# A nanobody against a bacterial cupin barrel

A tryptophan, flanked on its strand by a threonine and a tyrosine, is the landmark of this site on the target, a bacterial Cupin 2 conserved barrel domain protein. The surrounding strands and loops are rich in acidic side chains.

Target sequence: MNISSASLFADIPRQLPEELCQTLFENPTVRIERILSKGHYSAENTWYDQEQTEWVILLQGQARLSFMDGDPVELNPGDYLLLPAHCKHRVDWTSADQVSIWLAIHIRD

Starting nanobody: QLQLVESGGGLVQAGGSMRLSCAASRNVERMSVGWHRQAPGKQRELVAKIQYDATLLADSVKGRFTISRDNTKNTVYLQMNSLKVEDTAVYYCAARDIETGEEYWGQGTQVTVSS

A model of the two together, with the target as the first chain:
Amino acid sequence: MNISSASLFADIPRQLPEELCQTLFENPTVRIERILSKGHYSAENTWYDQEQTEWVILLQGQARLSFMDGDPVELNPGDYLLLPAHCKHRVDWTSADQVSIWLAIHIRD
Amino acid sequence: QLQLVESGGGLVQAGGSMRLSCAASRNVERMSVGWHRQAPGKQRELVAKIQYDATLLADSVKGRFTISRDNTKNTVYLQMNSLKVEDTAVYYCAARDIETGEEYWGQGTQVTVSS
Repeated sequence: MNISSASLFADIPRQLPEELCQTLFENPTVRIERILSKGHYSAENTWYDQEQTEWVILLQGQARLSFMDGDPVELNPGDYLLLPAHCKHRVDWTSADQVSIWLAIHIRD
Repeated sequence: QLQLVESGGGLVQAGGSMRLSCAASRNVERMSVGWHRQAPGKQRELVAKIQYDATLLADSVKGRFTISRDNTKNTVYLQMNSLKVEDTAVYYCAARDIETGEEYWGQGTQVTVSS
């Protein structure tokens, strides 16, 4: 058995017409994914609601999130959030001039 | 290749309920699956979407519509309650592979809400 490494910064598509999500690891209790966005944002007047807790870090780029019941947050590389289950949120914007690279960990309670 | 087949549309009176089904030809668990609608003279708009455990609903249908998925039947449902004349539109099922961005669309089903 060989242990291999990989990079979240490798294999970034030149064009990103849609946000892309790649599962990096999954078992019954966690799902780990890379999210790529470039100028993508939530549709007007829509909100995400999810059943699992999400821990998410921005590794490259810039973004702003709004919360139904809280103040918006701007994220720079290295910033992370813990989004509890059913925390309603939306992406207001992501950087349009570079790819934003996210690592998200979804935790099944 | 993925085929999506909508069913359940038709005529309903305002205040009524209707359930749309989107049957996929294969497993769509790793896809974002949703419903869009287009009323005459209007642009197509996202109504609801489900991706893994996350759901998204447009404000215009919040509290009235629910999206759900049965992975054992490869089917996504849109339950529509308290229907209004403004909900009249062609409803399209769409699925997007979240790793490649490839999109697939159904043929659409007409929902007509009469007063």

All structures and binding effects described here are computed predictions, not experimental findings. Residues are numbered sequentially along each chain, with no antibody scheme. Every mutation is in the binder, and each mutant is built from and compared with the best design so far.

## CDR2 and the target's Asn45 to Gln52 stretch

Binder Asp53 hydrogen-bonds to the backbone of target Glu51 and Gln52. Binder Ala54 rests on target Gln50, Leu56 on target Thr46 and Tyr48, and Gly101 grazes target Glu18 and Leu20. What follows from changing aspartate 53 to glutamate, alanine 54 to serine, leucine 56 to threonine and glycine 101 to arginine?

Predicted affinity is far lower. No reliable pose emerges, so the loss cannot be traced to any one mutation.

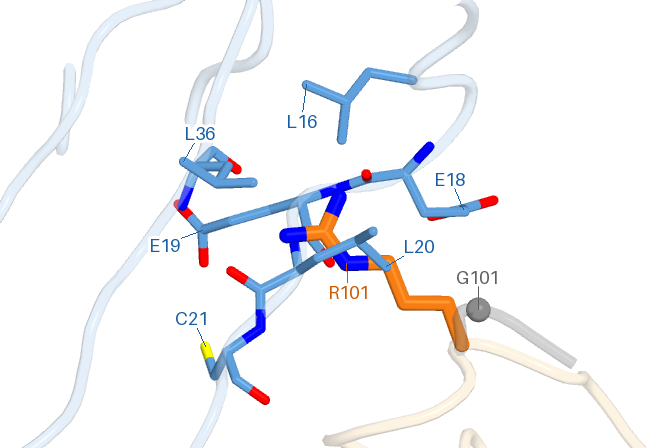
Glycine 101 to arginine, laid onto the earlier pose near target Glu18 and Leu20, with the old side chain gray, the new one orange and target residues blue. Dashes in these pictures mark polar contacts in a single prediction; the discussion ignores those that don't recur across predictions.

Binder Ala58 only brushes target Asn45 and Thr46. What if alanine 58 to serine accompanies aspartate 53 to glutamate, beside target Glu51 and Gln52?

This mutant has lower predicted affinity. Binder Glu53 gains a salt bridge with target Arg108 and keeps its backbone bond to target Glu51, but the side-chain hydrogen bonds to the target backbone disappear. The longer side chain may fit this pose less well, though the serine could also contribute.

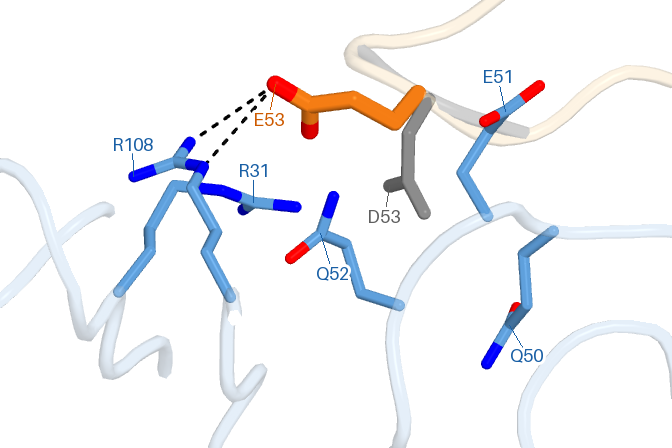
Aspartate 53 to glutamate, with target Glu51, Gln52 and Arg108.

How do aspartate 53 to asparagine, next to target Glu51, and leucine 56 to lysine, over target Thr46 and Tyr48, fare together?

They give much lower predicted affinity, and the binder's placement becomes uncertain. Putting a charge on a nonpolar contact is a plausible cause, but the asparagine is not tested alone.

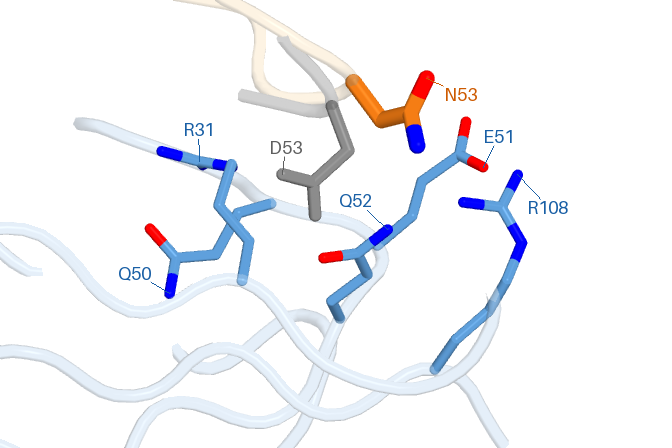
Aspartate 53 to asparagine, overlaid on the earlier pose near target Glu51 and Gln52.

Binder Tyr52 hydrogen-bonds to target Thr23 and leans on target Arg31, while binder Leu57 skims target Asn45 to Trp47. Positions 53 and 54 meet target Gln50 to Gln52. What comes of tyrosine 52 to arginine, aspartate 53 to glutamate, alanine 54 to arginine and leucine 57 to tyrosine?

Predicted affinity is far lower here too. Without a trustworthy pose, the contacts cannot say why.

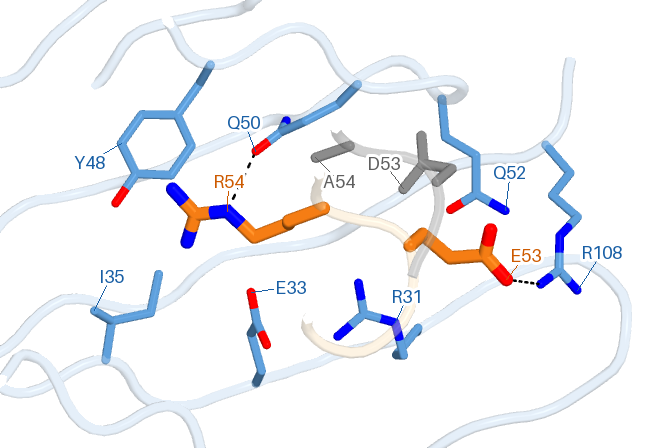
Aspartate 53 to glutamate and alanine 54 to arginine, with target Arg31, Glu33 and Gln50.

Binder Thr55 pairs backbone to backbone with target Asp49, and its neighbor Leu56 covers target Thr46 and Tyr48. What is the effect of threonine 55 to glycine with leucine 56 to phenylalanine?

The result is much lower predicted affinity and no dependable pose. Glycine may loosen the paired backbone, or the aromatic ring may be too bulky.

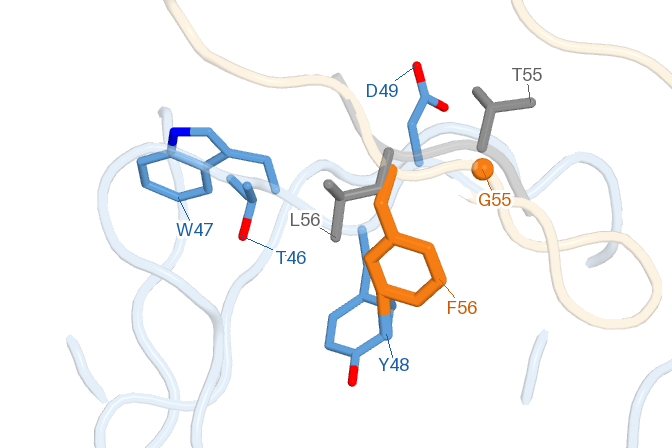
Threonine 55 to glycine and leucine 56 to phenylalanine, beside target Thr46 to Asp49.

Suppose the mutations are aspartate 53 to threonine and alanine 54 to asparagine, at the contacts with target Gln50 to Gln52. What then?

Predicted affinity is far lower, and the complex is poorly defined. Losing the aspartate's hydrogen bonds is one possible reason. The starting nanobody remains the best design so far.

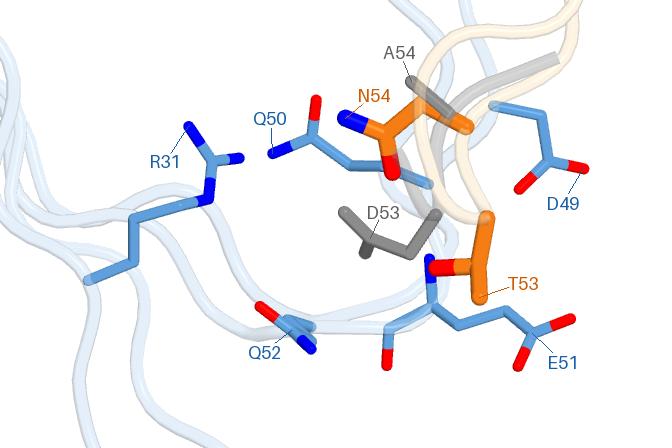
Aspartate 53 to threonine and alanine 54 to asparagine, laid onto the earlier pose near target Gln50 to Gln52.

## CDR2 and the barrel strands

Binder Glu29 has no steady contact, Ala54 meets target Gln50, Leu57 skims target Asn45 to Trp47, and Ile98 shares a backbone hydrogen bond with target Cys21. What happens with glutamate 29 to aspartate, alanine 54 to arginine, leucine 57 to tyrosine and isoleucine 98 to valine?

Predicted affinity is higher, and all four mutations are carried forward. The pose shifts. Binder Arg54 forms salt bridges with target Glu33 and Glu54 and a hydrogen bond to target Gln50. Binder Tyr57 pairs its backbone with target Trp47 and lies against target Asp49, while binder Val98 rests on target Glu18 and Leu20.

Elsewhere, binder Asp53 trades its bonds to target Glu51 for a salt bridge with target Arg31, and binder Tyr52 releases target Thr23. Matching arginine to an acidic patch probably helps. However, Arg54 and Tyr57 also appear in an earlier mutant with far lower predicted affinity, so the accompanying residues matter.

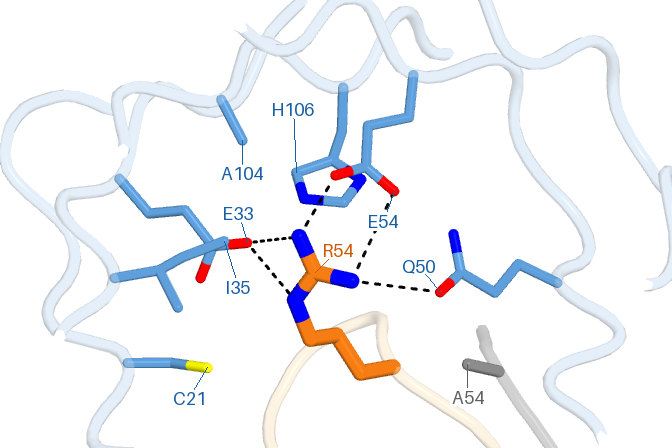
Alanine 54 to arginine, with target Glu33, Gln50 and Glu54.

Binder Leu56 now spans target Thr46, Trp47 and Tyr48, and binder Ser32 just reaches target Glu18. What do serine 32 to tyrosine and leucine 56 to isoleucine do?

They leave predicted affinity much lower, with no reliable pose. The tyrosine may crowd the interface, or isoleucine's shape may suit the strand poorly.

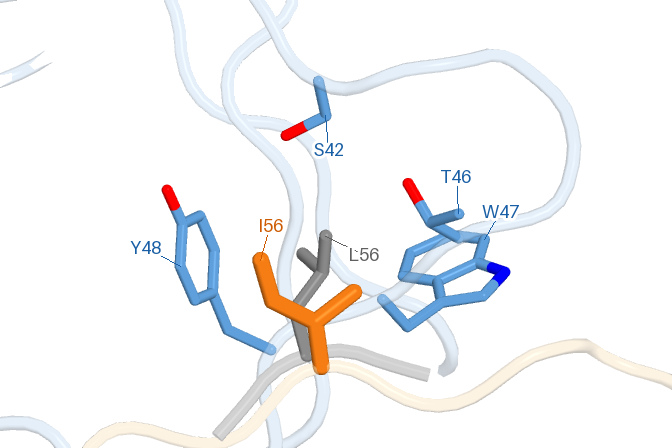
Leucine 56 to isoleucine, beside target Thr46, Trp47 and Tyr48.

Binder Arg54 bridges to target Glu33 and Glu54, with Leu56 on the target's tryptophan strand. How does the design respond to arginine 54 to tyrosine plus leucine 56 to lysine?

Its predicted affinity is far lower, and it cannot be placed with confidence. Removing the salt bridges and charging a nonpolar contact could each be responsible.

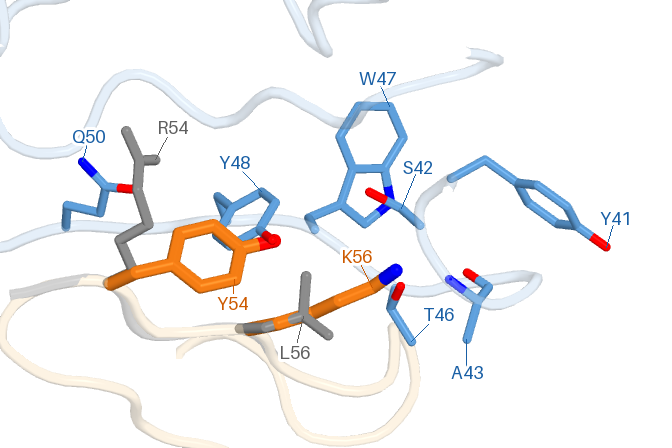
Arginine 54 to tyrosine and leucine 56 to lysine, overlaid on the earlier pose near target Thr46, Tyr48 and Gln50.

Binder Asp53 now forms salt bridges with target Arg31 and Arg108 and touches target His106. Binder Glu99 lies on target Leu20. What about aspartate 53 to glutamate with glutamate 99 to leucine?

This pair gives higher predicted affinity and is kept. Both positions retain their partners, so the contacts alone do not explain the gain. Leucine is plausibly a better match than a carboxylate for nonpolar target Leu20, and the shifted pose may accommodate binder Glu53 more readily.

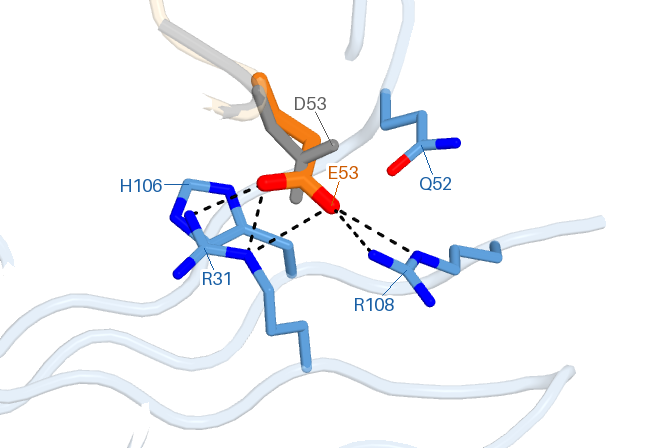
Aspartate 53 to glutamate, with target Arg31, His106 and Arg108.

Binder Tyr52 sits against target Cys21 and Arg31, and Leu56 against target Thr46 to Tyr48. Where do tyrosine 52 to histidine and leucine 56 to valine lead?

Predicted affinity is essentially unchanged, and neither mutation is adopted. Binder His52 keeps only target Arg31, and Val56 only target Tyr48. A smaller nonpolar residue at 56 thus seems tolerable in this pairing.

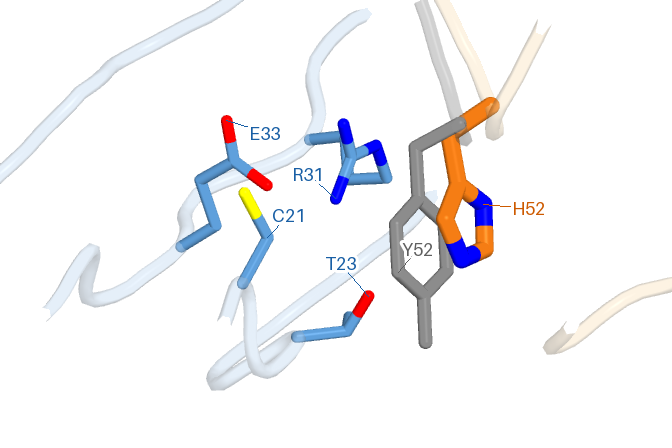
Tyrosine 52 to histidine, near target Cys21 and Arg31.

Binder Thr55 hydrogen-bonds to the backbone of target Asp49, while Tyr52 still meets target Cys21 and Arg31. What results from tyrosine 52 to leucine and threonine 55 to lysine?

With higher predicted affinity, this mutant becomes the best design so far. Binder Lys55 preserves the backbone pairing and adds a salt bridge with target Glu51, and binder Leu52 settles on target Cys21 and Gln22. Binder Gln51 gains hydrogen bonds to the backbone of target Glu19 and Cys21, and binder Ser32 bonds to target Glu18. These gains may outweigh the contacts lost by binder Glu53 with target His106 and binder Arg96 with target Glu18.

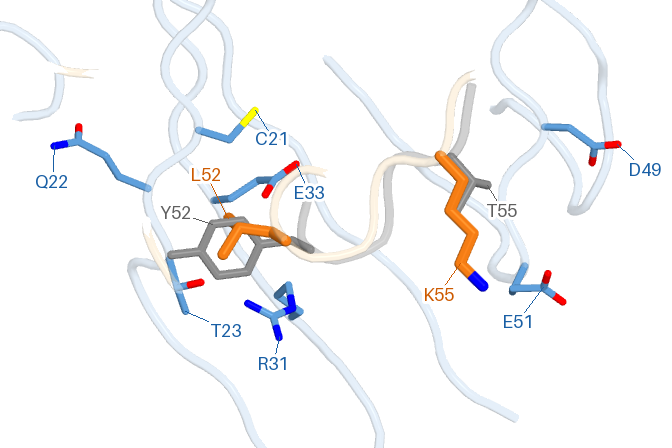
Tyrosine 52 to leucine and threonine 55 to lysine, with target Cys21, Gln22, Asp49 and Glu51.

Besides its salt bridges, binder Arg54 now contacts target Ile35, Gln50 and His106. Binder Leu99 touches target Pro13 and Leu20. How do arginine 54 to tyrosine and leucine 99 to isoleucine compare?

Predicted affinity is lower. Binder Tyr54 fits against many neighbors and hydrogen-bonds to target Glu33, Glu54 and His106, but a neutral ring cannot form salt bridges. Charge may matter more than bulk here, although binder Ile99 also loses target Pro13.

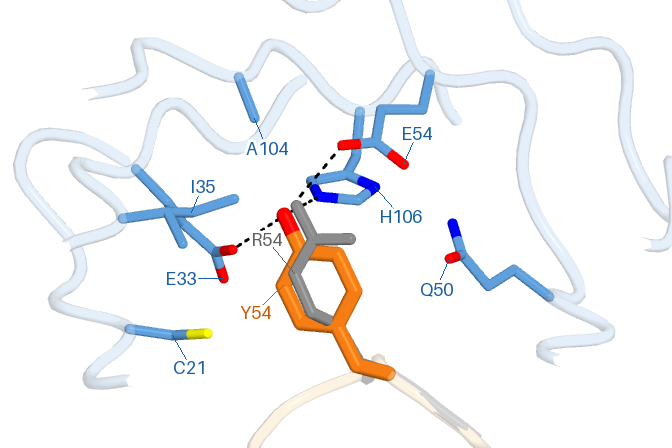
Arginine 54 to tyrosine, among target Glu33, Ile35, Glu54 and His106.

## CDR1 and CDR3 alongside CDR2

Binder Thr100 and Gly101 graze target Pro17, Leu52 meets target Cys21 and Gln22, and Leu56 covers target Thr46 to Tyr48. What follows from leucine 52 to tyrosine, leucine 56 to isoleucine, threonine 100 to tyrosine and glycine 101 to leucine?

The mutant's predicted affinity is far lower. Binder Leu101 and Val98 reach target Pro17, but Tyr100 finds no steady partner. Binder Tyr52 returns to target Arg31, Ile56 holds only target Tyr48, and binder Ser32 and Gln51 lose their hydrogen bonds. Since valine narrows the contact at 56 similarly without an evident penalty, those lost bonds may be the better explanation.

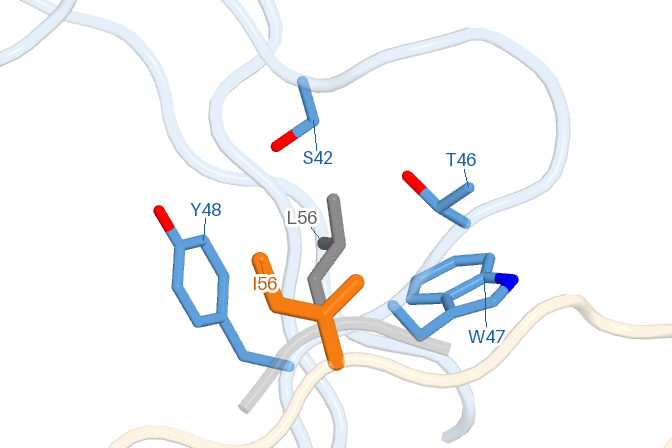
Leucine 56 to isoleucine, with target Thr46, Trp47 and Tyr48.

Binder Met31 makes no lasting contact, and Ser32 hydrogen-bonds to target Glu18. What is the effect of methionine 31 to tyrosine with serine 32 to valine?

Predicted affinity comes out higher, and both mutations stay. Binder Val32 lies against target Glu18, binder Arg96 regains contact with that glutamate, and binder Tyr31 has no steady target partner. Closer packing around target Glu18 may be the reason, though the tyrosine could help by shaping CDR1.

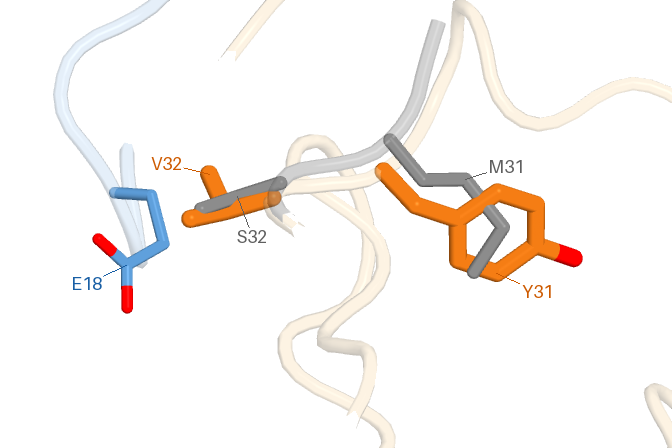
Methionine 31 to tyrosine and serine 32 to valine, with target Glu18.

Binder Val28 has no stable target contact, whereas Leu56 lies across target Thr46 to Tyr48. What do valine 28 to isoleucine and leucine 56 to aspartate bring?

They bring much lower predicted affinity. Binder Asp56 hydrogen-bonds to the backbone of target Trp47 but rests only on target Tyr48, and binder Arg54 loses target Ile35. As binder Ile28 still makes no steady contact, the likelier cause is a carboxylate replacing a nonpolar group near an already acidic surface.

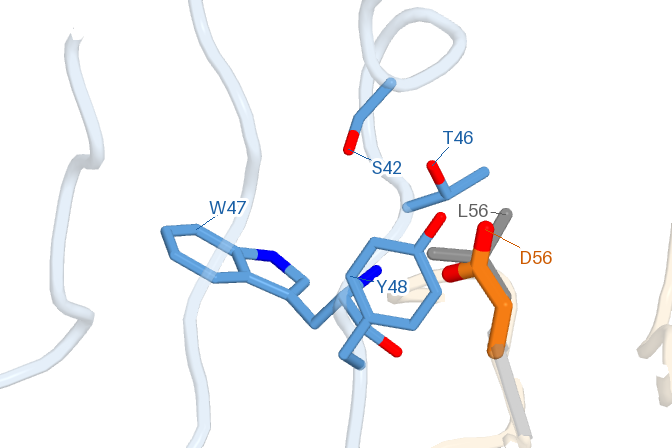
Leucine 56 to aspartate, beside target Thr46, Trp47 and Tyr48.

## The whole interface

The best design overall is the mutant that adds Tyr31 and Val32, carrying forward Asp29, Leu52, Glu53, Arg54, Lys55, Tyr57, Val98 and Leu99. Its predicted affinity is far higher than the starting nanobody's, and its interface is modelled with confidence.

Final sequence: QLQLVESGGGLVQAGGSMRLSCAASRNVDRYVVGWHRQAPGKQRELVAKIQLERKLYADSVKGRFTISRDNTKNTVYLQMNSLKVEDTAVYYCAARDVLTGEEYWGQGTQVTVSS

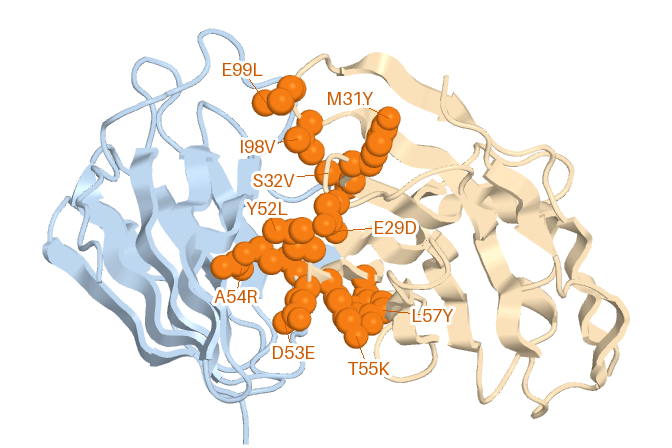
The final complex, with the target pale blue, the binder pale orange and side chains that differ from the start as orange spheres.

The predictions favor a binder whose residues 55, 57 and 59 pair backbones with target Asp49, Trp47 and Asn45. Along that stretch they favor leucine at 56, with valine tolerated in one pairing, and tyrosine at 57. They also favor matched charges: arginine at 54 for target Glu33 and Glu54, lysine at 55 for target Glu51, and an acid at 53 for target Arg31 and Arg108, despite nearby target Glu26.

Against target Glu18 to Cys21, the favored binder offers aliphatic side chains at 32, 52, 98 and 99. Its Gln51 bonds to the target backbone, and its Arg96 forms a salt bridge with target Glu18.

Because the mutations come in groups, each preference is an inference. Within that limit, the predictions argue against replacing binder Arg54 with a neutral ring, disturbing the hydrogen bonds of binder Gln51, or giving position 56 a polar or charged residue, phenylalanine or isoleucine.